User: The target is an excisionase from Acetobacteraceae: MPNNELVGYKAIAHFFGWEVGGLGERRVLYLSQAHGMPVIRSGTGTPVRADPKALRAWVEQKKQESRKKQETAKRA
The starting antibody Fv, with heavy (HC) and light (LC) chains each numbered sequentially, is: VH: QVQLVESGGGLIQPGGSLRLSCAVSGFTISKDGMTWVRQAPGKGLEWVSVISGDGSTDYADSVVGRFTISRDNSKNTLYLQMNSLRAEDTAVYYCASESMSIFDDDYRFYWGQGTLVTVSS VL: DIQMTQSPSTLSASVGDRVTITCRASQSINRFLAWYQQKPGKAPKLLIYDASKLQSGVPSRFSGSGSGTEFTLTISSLQPDDFATYYCQQLDSFAPWTFGQGTKVDIK

Modelled complex:
Amino acid sequence: MPNNELVGYKAIAHFFGWEVGGLGERRVLYLSQAHGMPVIRSGTGTPVRADPKALRAWVEQKKQESRKKQETAKRA
Amino acid sequence: QVQLVESGGGLIQPGGSLRLSCAVSGFTISKDGMTWVRQAPGKGLEWVSVISGDGSTDYADSVVGRFTISRDNSKNTLYLQMNSLRAEDTAVYYCASESMSIFDDDYRFYWGQGTLVTVSS
Amino acid sequence: DIQMTQSPSTLSASVGDRVTITCRASQSINRFLAWYQQKPGKAPKLLIYDASKLQSGVPSRFSGSGSGTEFTLTISSLQPDDFATYYCQQLDSFAPWTFGQGTKVDIK
Repeated sequence: MPNNELVGYKAIAHFFGWEVGGLGERRVLYLSQAHGMPVIRSGTGTPVRADPKALRAWVEQKKQESRKKQETAKRA
Repeated sequence: QVQLVESGGGLIQPGGSLRLSCAVSGFTISKDGMTWVRQAPGKGLEWVSVISGDGSTDYADSVVGRFTISRDNSKNTLYLQMNSLRAEDTAVYYCASESMSIFDDDYRFYWGQGTLVTVSS
Repeated sequence: DIQMTQSPSTLSASVGDRVTITCRASQSINRFLAWYQQKPGKAPKLLIYDASKLQSGVPSRFSGSGSGTEFTLTISSLQPDDFATYYCQQLDSFAPWTFGQGTKVDIK
């Protein structure tokens, strides 16, 4: 449904449980630019958007990368 | 304790080349955006170039085609190769880093102390 | 590119005065703004990040406010050590970062 889309930095920060009105919004911007957080940008002056399912998949990908690193370290 | 130390500045004639280095200690630069900013004598701060965590690069219009940003992750060092230098490139050059993490709340924003480049006949 | 406009360009004030510097962005930058202090011959020193958060080791007489397009740096009681030039910086876009033109604070 259209109301599942997150619109703006505040909504995305809230989705992650990060500080709204503070560093949580900066964290969304940074991670989208530096670590491939899946966001949609339609142009200058429009709010950033995100699909919650895509965000959850991205988080799982990052967790799996971290687990593989830990498991490789244990076997070494 | 984080430290960013620029080096490689000096006096050079127009048309010459210099390579600036920014040696980083206290954190690992391999995933972070790293940026060069310059300041001409008596003037304000001007963004020069960035290399993002994924390796993509971007440049100010005034330097594109002449400057190349790069990094060596094994040495934890950022570089700026400056070719075809002009008098208007005379400035103190700073490296800077802003970074955040997916797994913790650490906020990192650091500047080096700068290295002077003088382009003069 | 996002243009940042500081005012005033220079100001003169006495020790103990309240000093206010304004920074305006050409478009909304949310809270993605930093304030710097720079003394002659030194690197910029971060004072305020995320519009209003005080950097560690910065005196509490410094404060920042604003969101969207208009931001303010305030020094509640100017001290001799506060003679410097102040810059704002937007962090909404990191290619390029853009800075205000600076505000020189002269102590009378």

Model: All the structures and effects here come from prediction rather than measurement, so real binding may differ.

User: Does HC F103→I reduce binding to the target?

Model: Yes, it is predicted to reduce it. HC F103, in CDR-H3, lies against K62, K63 and S66 on a target helix. The isoleucine mutant has no reliable placement, so its contacts are unknown. A flat ring may cover the long lysine stems better than a shorter, branched side chain.

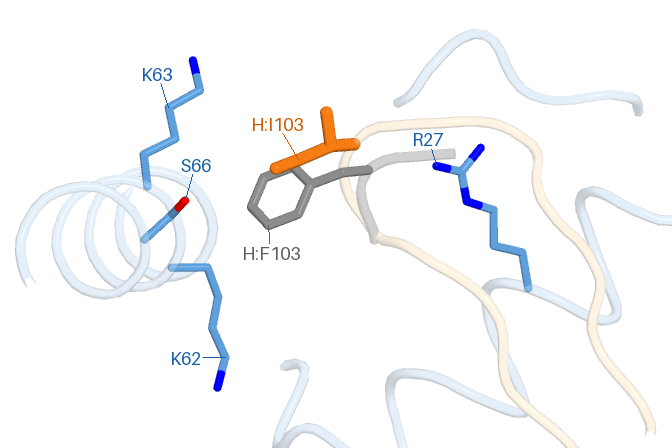
HC F103→I is shown near target R27, K62, K63 and S66, with the old side chain gray, the new one orange and target residues blue. Only one of the repeated predictions is pictured each time, with dashes for its possible hydrogen bonds; the text follows the consensus of the predictions, so the two can differ.

User: Does LC L91→F compromise recognition of the target?

Model: Yes, predicted recognition is badly compromised. LC L91, in CDR-L3, rests against target R26 and hydrogen bonds to it through the backbone. With phenylalanine, the complex cannot be modelled with confidence. The ring may be hard to accommodate in this particular design.

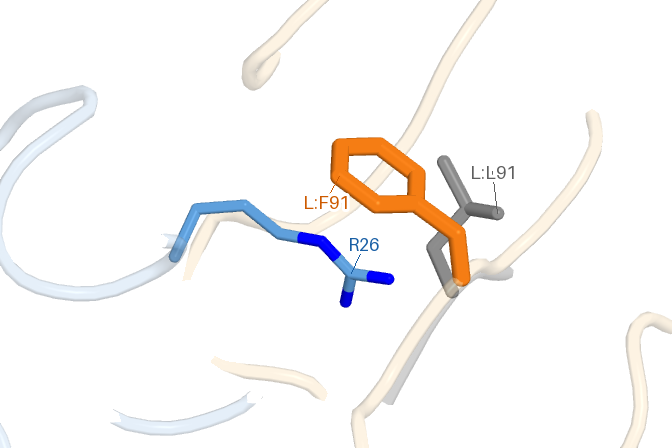
LC L91→F is overlaid on the earlier pose beside target R26.

User: If we swap in LC L91→I, does the binder hold onto the target any differently?

Model: Yes, it is expected to lose some hold. Isoleucine matches leucine in size and hydrophobicity, yet the pose becomes uncertain. Branching closer to the backbone might disturb the hydrogen bond to target R26.

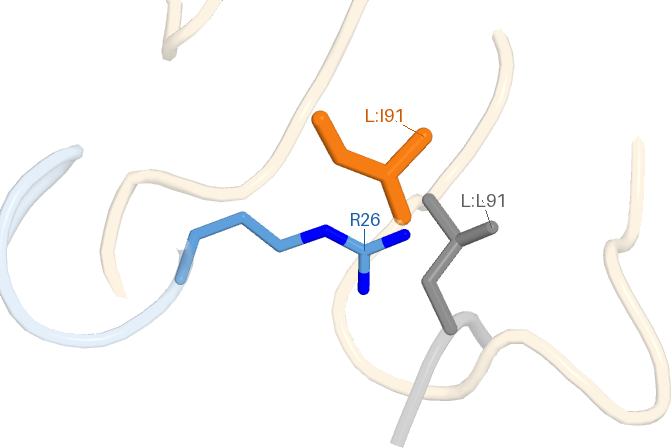
LC L91→I is shown with target R26.

User: How does LC F94→T look for binding?

Model: Poor; predicted binding deteriorates. LC F94, also in CDR-L3, leans on target Q33. The mutant gives no dependable pose, but small, polar threonine plausibly offers too little surface to replace the ring.

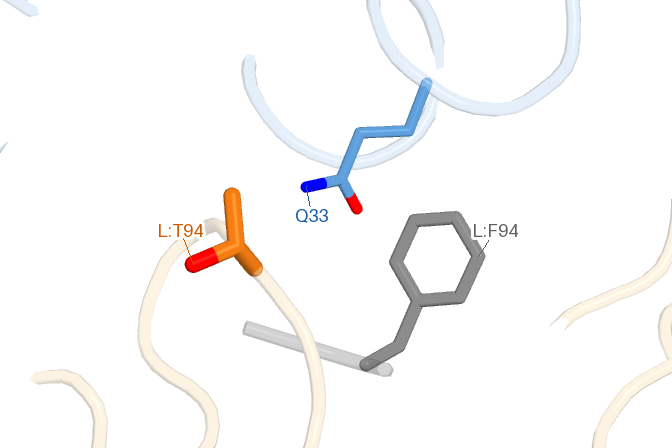
LC F94→T is superimposed on the earlier pose near target Q33.

User: Tell me plainly whether HC E98→D helps or harms binding.

Model: Neither, really, by prediction. The shorter acid keeps this CDR-H3 position's salt bridge with target R26. Hydrogen bonds appear from the HC K31 backbone to target H35 and from HC Y107 to target R26, while those to target Y30, G21 and L23 disappear. The trade seems even, and the starting design remains the current lead.

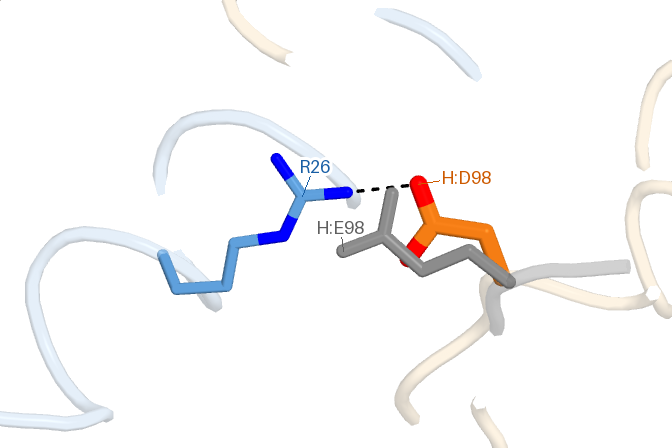
HC E98→D is shown with target R26.

User: If the binder carried LC F94→M, would its binding get stronger?

Model: No, it would be expected to weaken. The ring that meets target Q33 gives way to a flexible chain, and the placement becomes doubtful. Since threonine also falls short, hydrophobicity alone seems insufficient here in the starting design, and shape may matter.

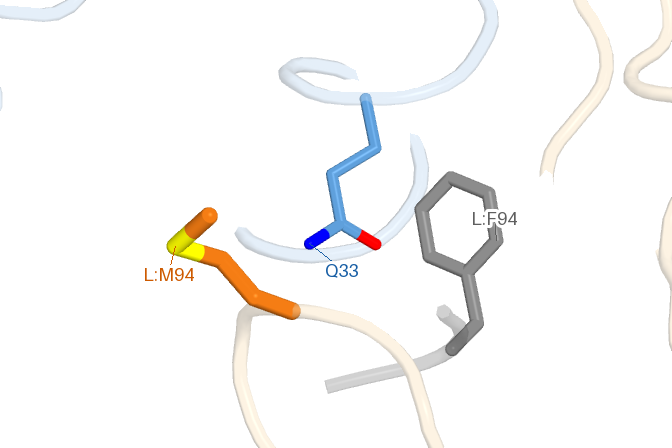
LC F94→M is overlaid on the earlier pose near target Q33.

User: Does HC D104→F reduce binding?

Model: Yes, modelled binding drops. HC D104, in CDR-H3, hydrogen bonds to target R27 through its backbone. Phenylalanine could in principle do the same, but no trustworthy pose emerges. Its bulk may unsettle the loop that presents that backbone.

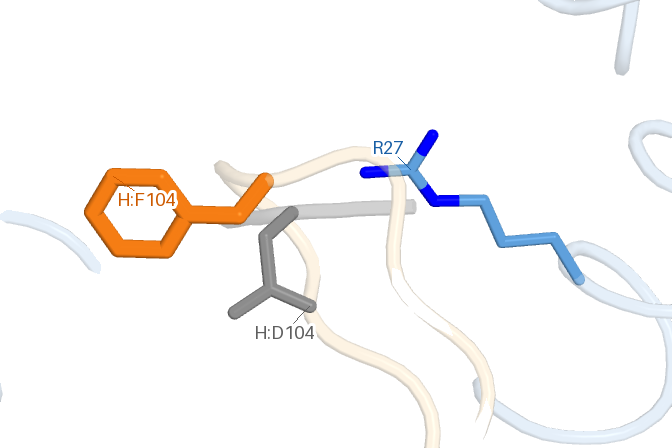
HC D104→F is shown with target R27.

User: Does HC Y107→E compromise recognition?

Model: Yes, severely, according to the prediction. HC Y107, in CDR-H3, covers target L23, and the mutant has no settled position on the target. A charged carboxylate is probably a poor substitute for an aromatic ring beside a leucine.

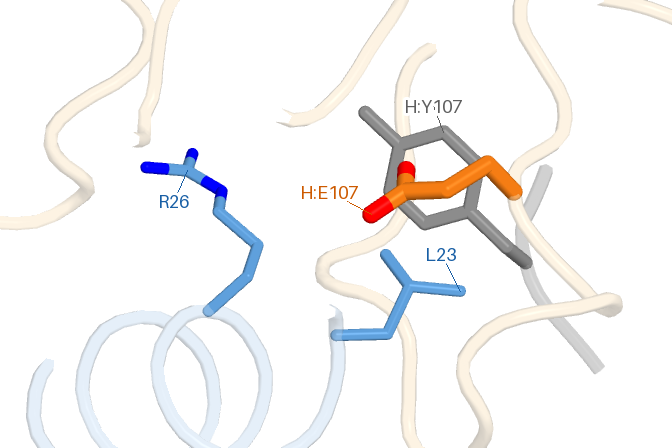
HC Y107→E is placed on the earlier pose near target L23 and R26.

User: With HC D104→P swapped in, does the binder hold on any differently?

Model: Yes, it is predicted to hold on better. Proline keeps the backbone hydrogen bond to target R27, since its carbonyl can still accept one. Elsewhere, HC E98 nestles against target R26, while HC F103 leaves target K62. Proline may stiffen the loop in a useful shape, which phenylalanine would not do. This mutant becomes the current lead.

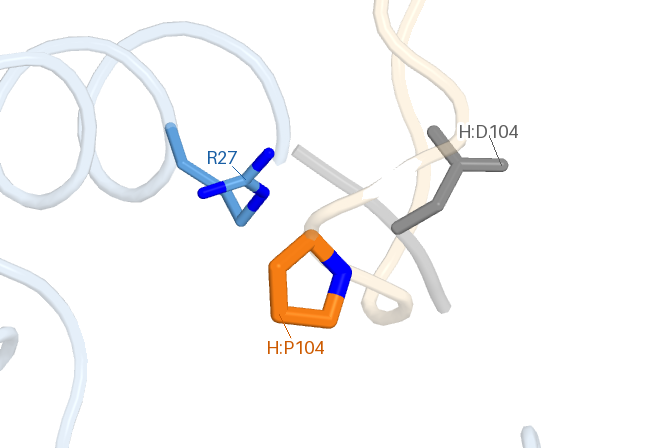
HC D104→P is shown with target R27.

User: How does LC L91→F look on the current lead?

Model: Unremarkable, with predicted binding unchanged. Phenylalanine keeps both leucine's side-chain contact and its backbone hydrogen bond with target R26, and HC D54 now touches target Q33. The same change is very costly without HC P104, so the proline may make the interface more tolerant, though the contacts do not show how. Leucine stays.

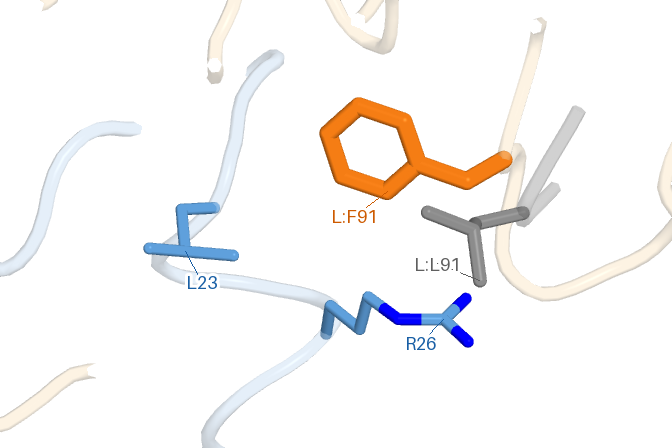
LC L91→F is shown with target L23 and R26.

User: Does LC S93→L help or harm binding?

Model: It helps greatly in the prediction. In the current lead, LC S93 in CDR-L3 offers a backbone hydrogen bond to target R26. Leucine instead settles among target Y9, E25, R26 and L29, and the backbone of neighboring LC D92 takes over the hydrogen bonding. HC D54 also meets target Q33 and HC S99 meets target Y30, while HC E98 loses its close packing with target R26.

The likely gain comes from covering a patch formed by a tyrosine, a leucine and the nonpolar stems of charged residues, which serine is too small to fill. The current lead now carries both HC P104 and LC L93.

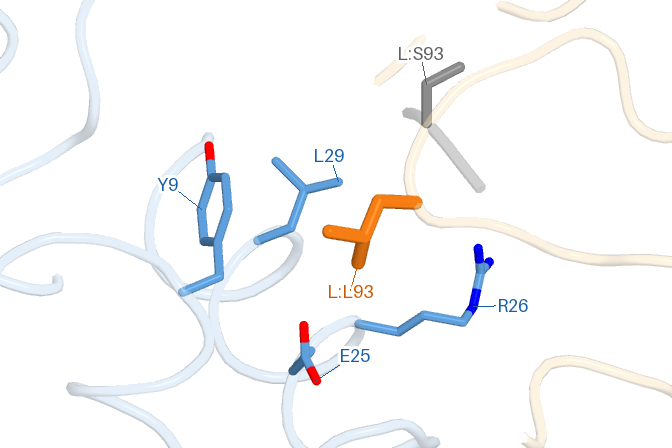
LC S93→L is shown with target Y9, E25, R26 and L29.

User: If the binder carried LC F94→L, would binding get stronger?

Model: No, predicted binding stays about the same. In the current lead, LC F94 lies against target Y9 and L29. Leucine makes no lasting contact there, and LC L93 also lets go of those residues, while LC L91 gains contact with target R26. The contacts do not explain why these losses cost so little. Phenylalanine is kept.

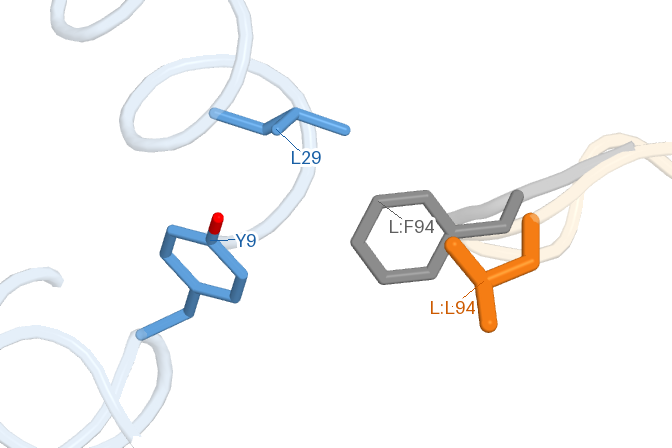
LC F94→L is shown with target Y9 and L29.

User: Does LC L93→Q reduce binding?

Model: Yes, predicted binding falls sharply. Where leucine sits among target Y9, E25, R26 and L29, glutamine only grazes L29. The LC D92 hydrogen bond to target R26 and the HC S99 contact with target Y30 also vanish. With both serine and glutamine far behind leucine, this site appears to need nonpolar bulk.

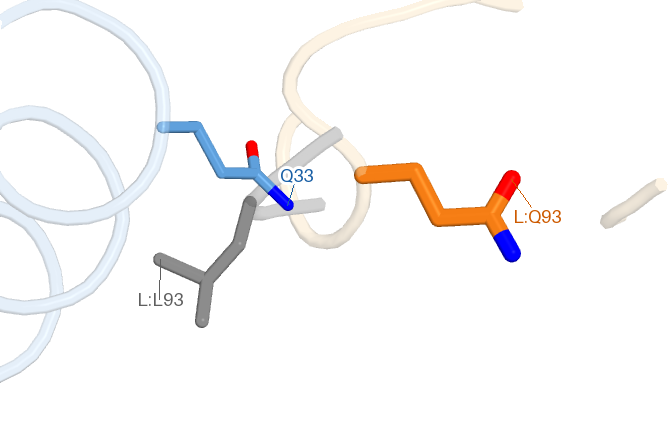
LC L93→Q is shown near target Q33, with the old binder overlaid on the new pose.

User: Does LC K53→R compromise recognition?

Model: No, modelled recognition is unaffected. Either side chain at this CDR-L2 position forms a salt bridge with E19 in a target loop. LC R31 also pairs with target E19 in the mutant, without evident benefit. Either positive residue seems to serve, and lysine stays.

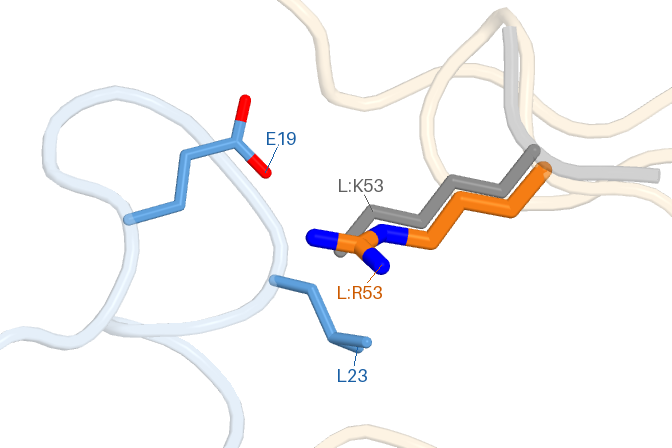
LC K53→R is shown with target E19 and L23.

User: If we swap in HC D32→S, does the hold change?

Model: Not really; the prediction is much as before. HC D32, in CDR-H1, hydrogen bonds to target Y30, which serine only brushes. HC S99 also loses target Y30, while LC L91 gains contact with target R26. That hydrogen bond appears dispensable, and the current lead stands.

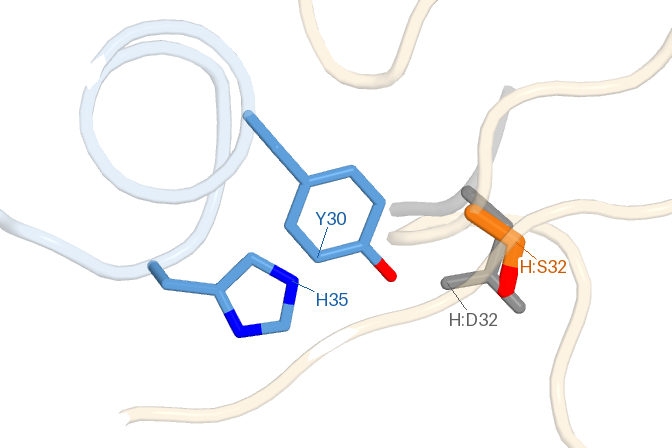
HC D32→S is shown with target Y30 and H35.

User: How does HC Y107→E look on the current lead?

Model: Very poor; predicted binding deteriorates steeply. Glutamate still touches target L23 and even adds a salt bridge with target R27. However, HC D32 and HC S99 lose target Y30, and HC I102 loses target K63. The new charge pair apparently cannot replace the ring, which may support the surrounding loop as well as cover the leucine.

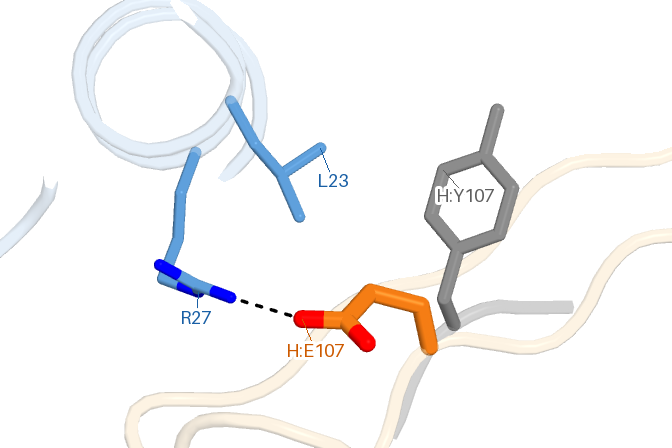
HC Y107→E is shown with target L23 and R27.

User: Plainly, does HC I102→E help or harm?

Model: It harms predicted binding badly. HC I102, in CDR-H3, tucks against W58, V59, K62 and K63 on a target helix. The glutamate mutant cannot be placed reliably. Although the lysines are positive, the site probably offers mainly their hydrocarbon stems alongside tryptophan and valine, an unwelcoming place for a charge.

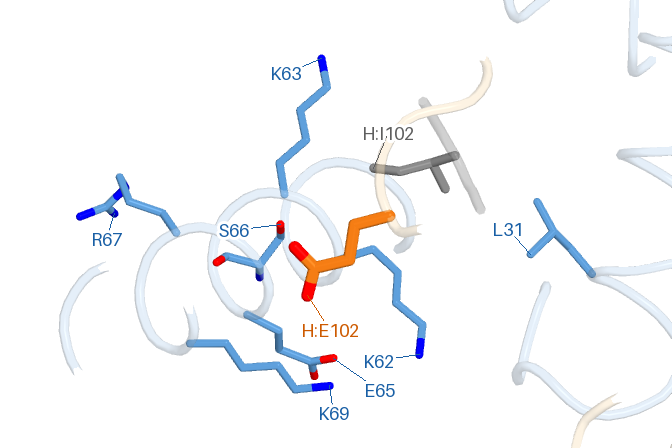
HC I102→E is overlaid on the earlier pose near target L31, K62, K63 and S66.

User: Would HC I102→A make binding stronger?

Model: No, it is expected to weaken greatly, again leaving the pose unresolved. Alanine is nonpolar but probably too short to fill isoleucine's place against target W58 and V59. Together with glutamate, it suggests that both size and hydrophobicity matter here.

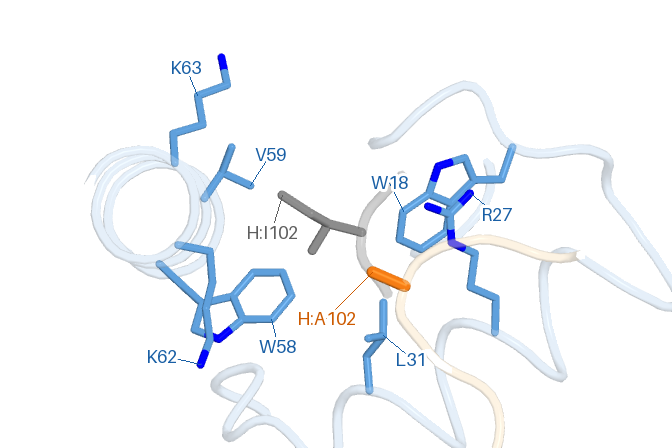
HC I102→A is shown with target W18, R27, L31, W58, V59, K62 and K63.

User: Which design comes out best?

Model: The one carrying HC D104→P and LC S93→L. Its predicted binding is far better than that of the start, and its modelled interface is moderately confident.
Its sequence is: VH: QVQLVESGGGLIQPGGSLRLSCAVSGFTISKDGMTWVRQAPGKGLEWVSVISGDGSTDYADSVVGRFTISRDNSKNTLYLQMNSLRAEDTAVYYCASESMSIFPDDYRFYWGQGTLVTVSS VL: DIQMTQSPSTLSASVGDRVTITCRASQSINRFLAWYQQKPGKAPKLLIYDASKLQSGVPSRFSGSGSGTEFTLTISSLQPDDFATYYCQQLDLFAPWTFGQGTKVDIK

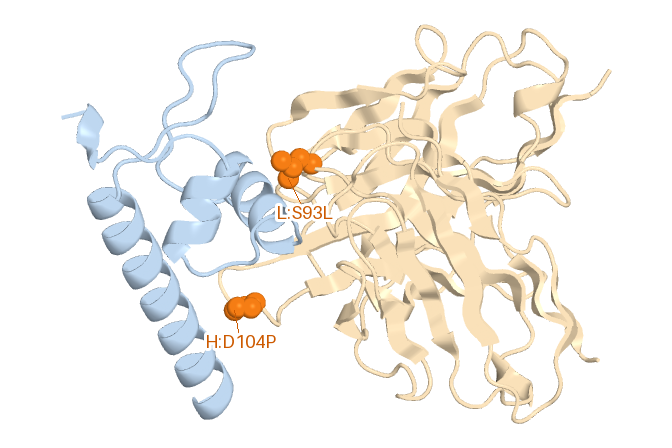
The final complex is shown with the target pale blue, the binder pale orange and the changed side chains as orange spheres.

User: What does this target want from a binder?

Model: The predictions favor substantial hydrophobic side chains at LC 93, against target Y9, E25, R26 and L29, and at HC 102, against target W58, V59, K62 and K63. They favor aromatic rings at HC 107, over target L23, and at HC 103, beside the helix bearing target S66.

Target R26 and R27 are met by backbone hydrogen bonds from CDR-L3 and CDR-H3, with proline preferred at HC 104. The salt bridges tolerate either acid at HC 98, facing target R26, and lysine or arginine at LC 53, facing target E19. Leucine at LC 91 and phenylalanine at LC 94 are the safest choices, since alternatives only break even, and only on improved leads.

The predictions argue against polar residues at LC 93, shrinking HC 102, phenylalanine at HC 104, and glutamate at HC 102 or HC 107, even with positive target residues close by.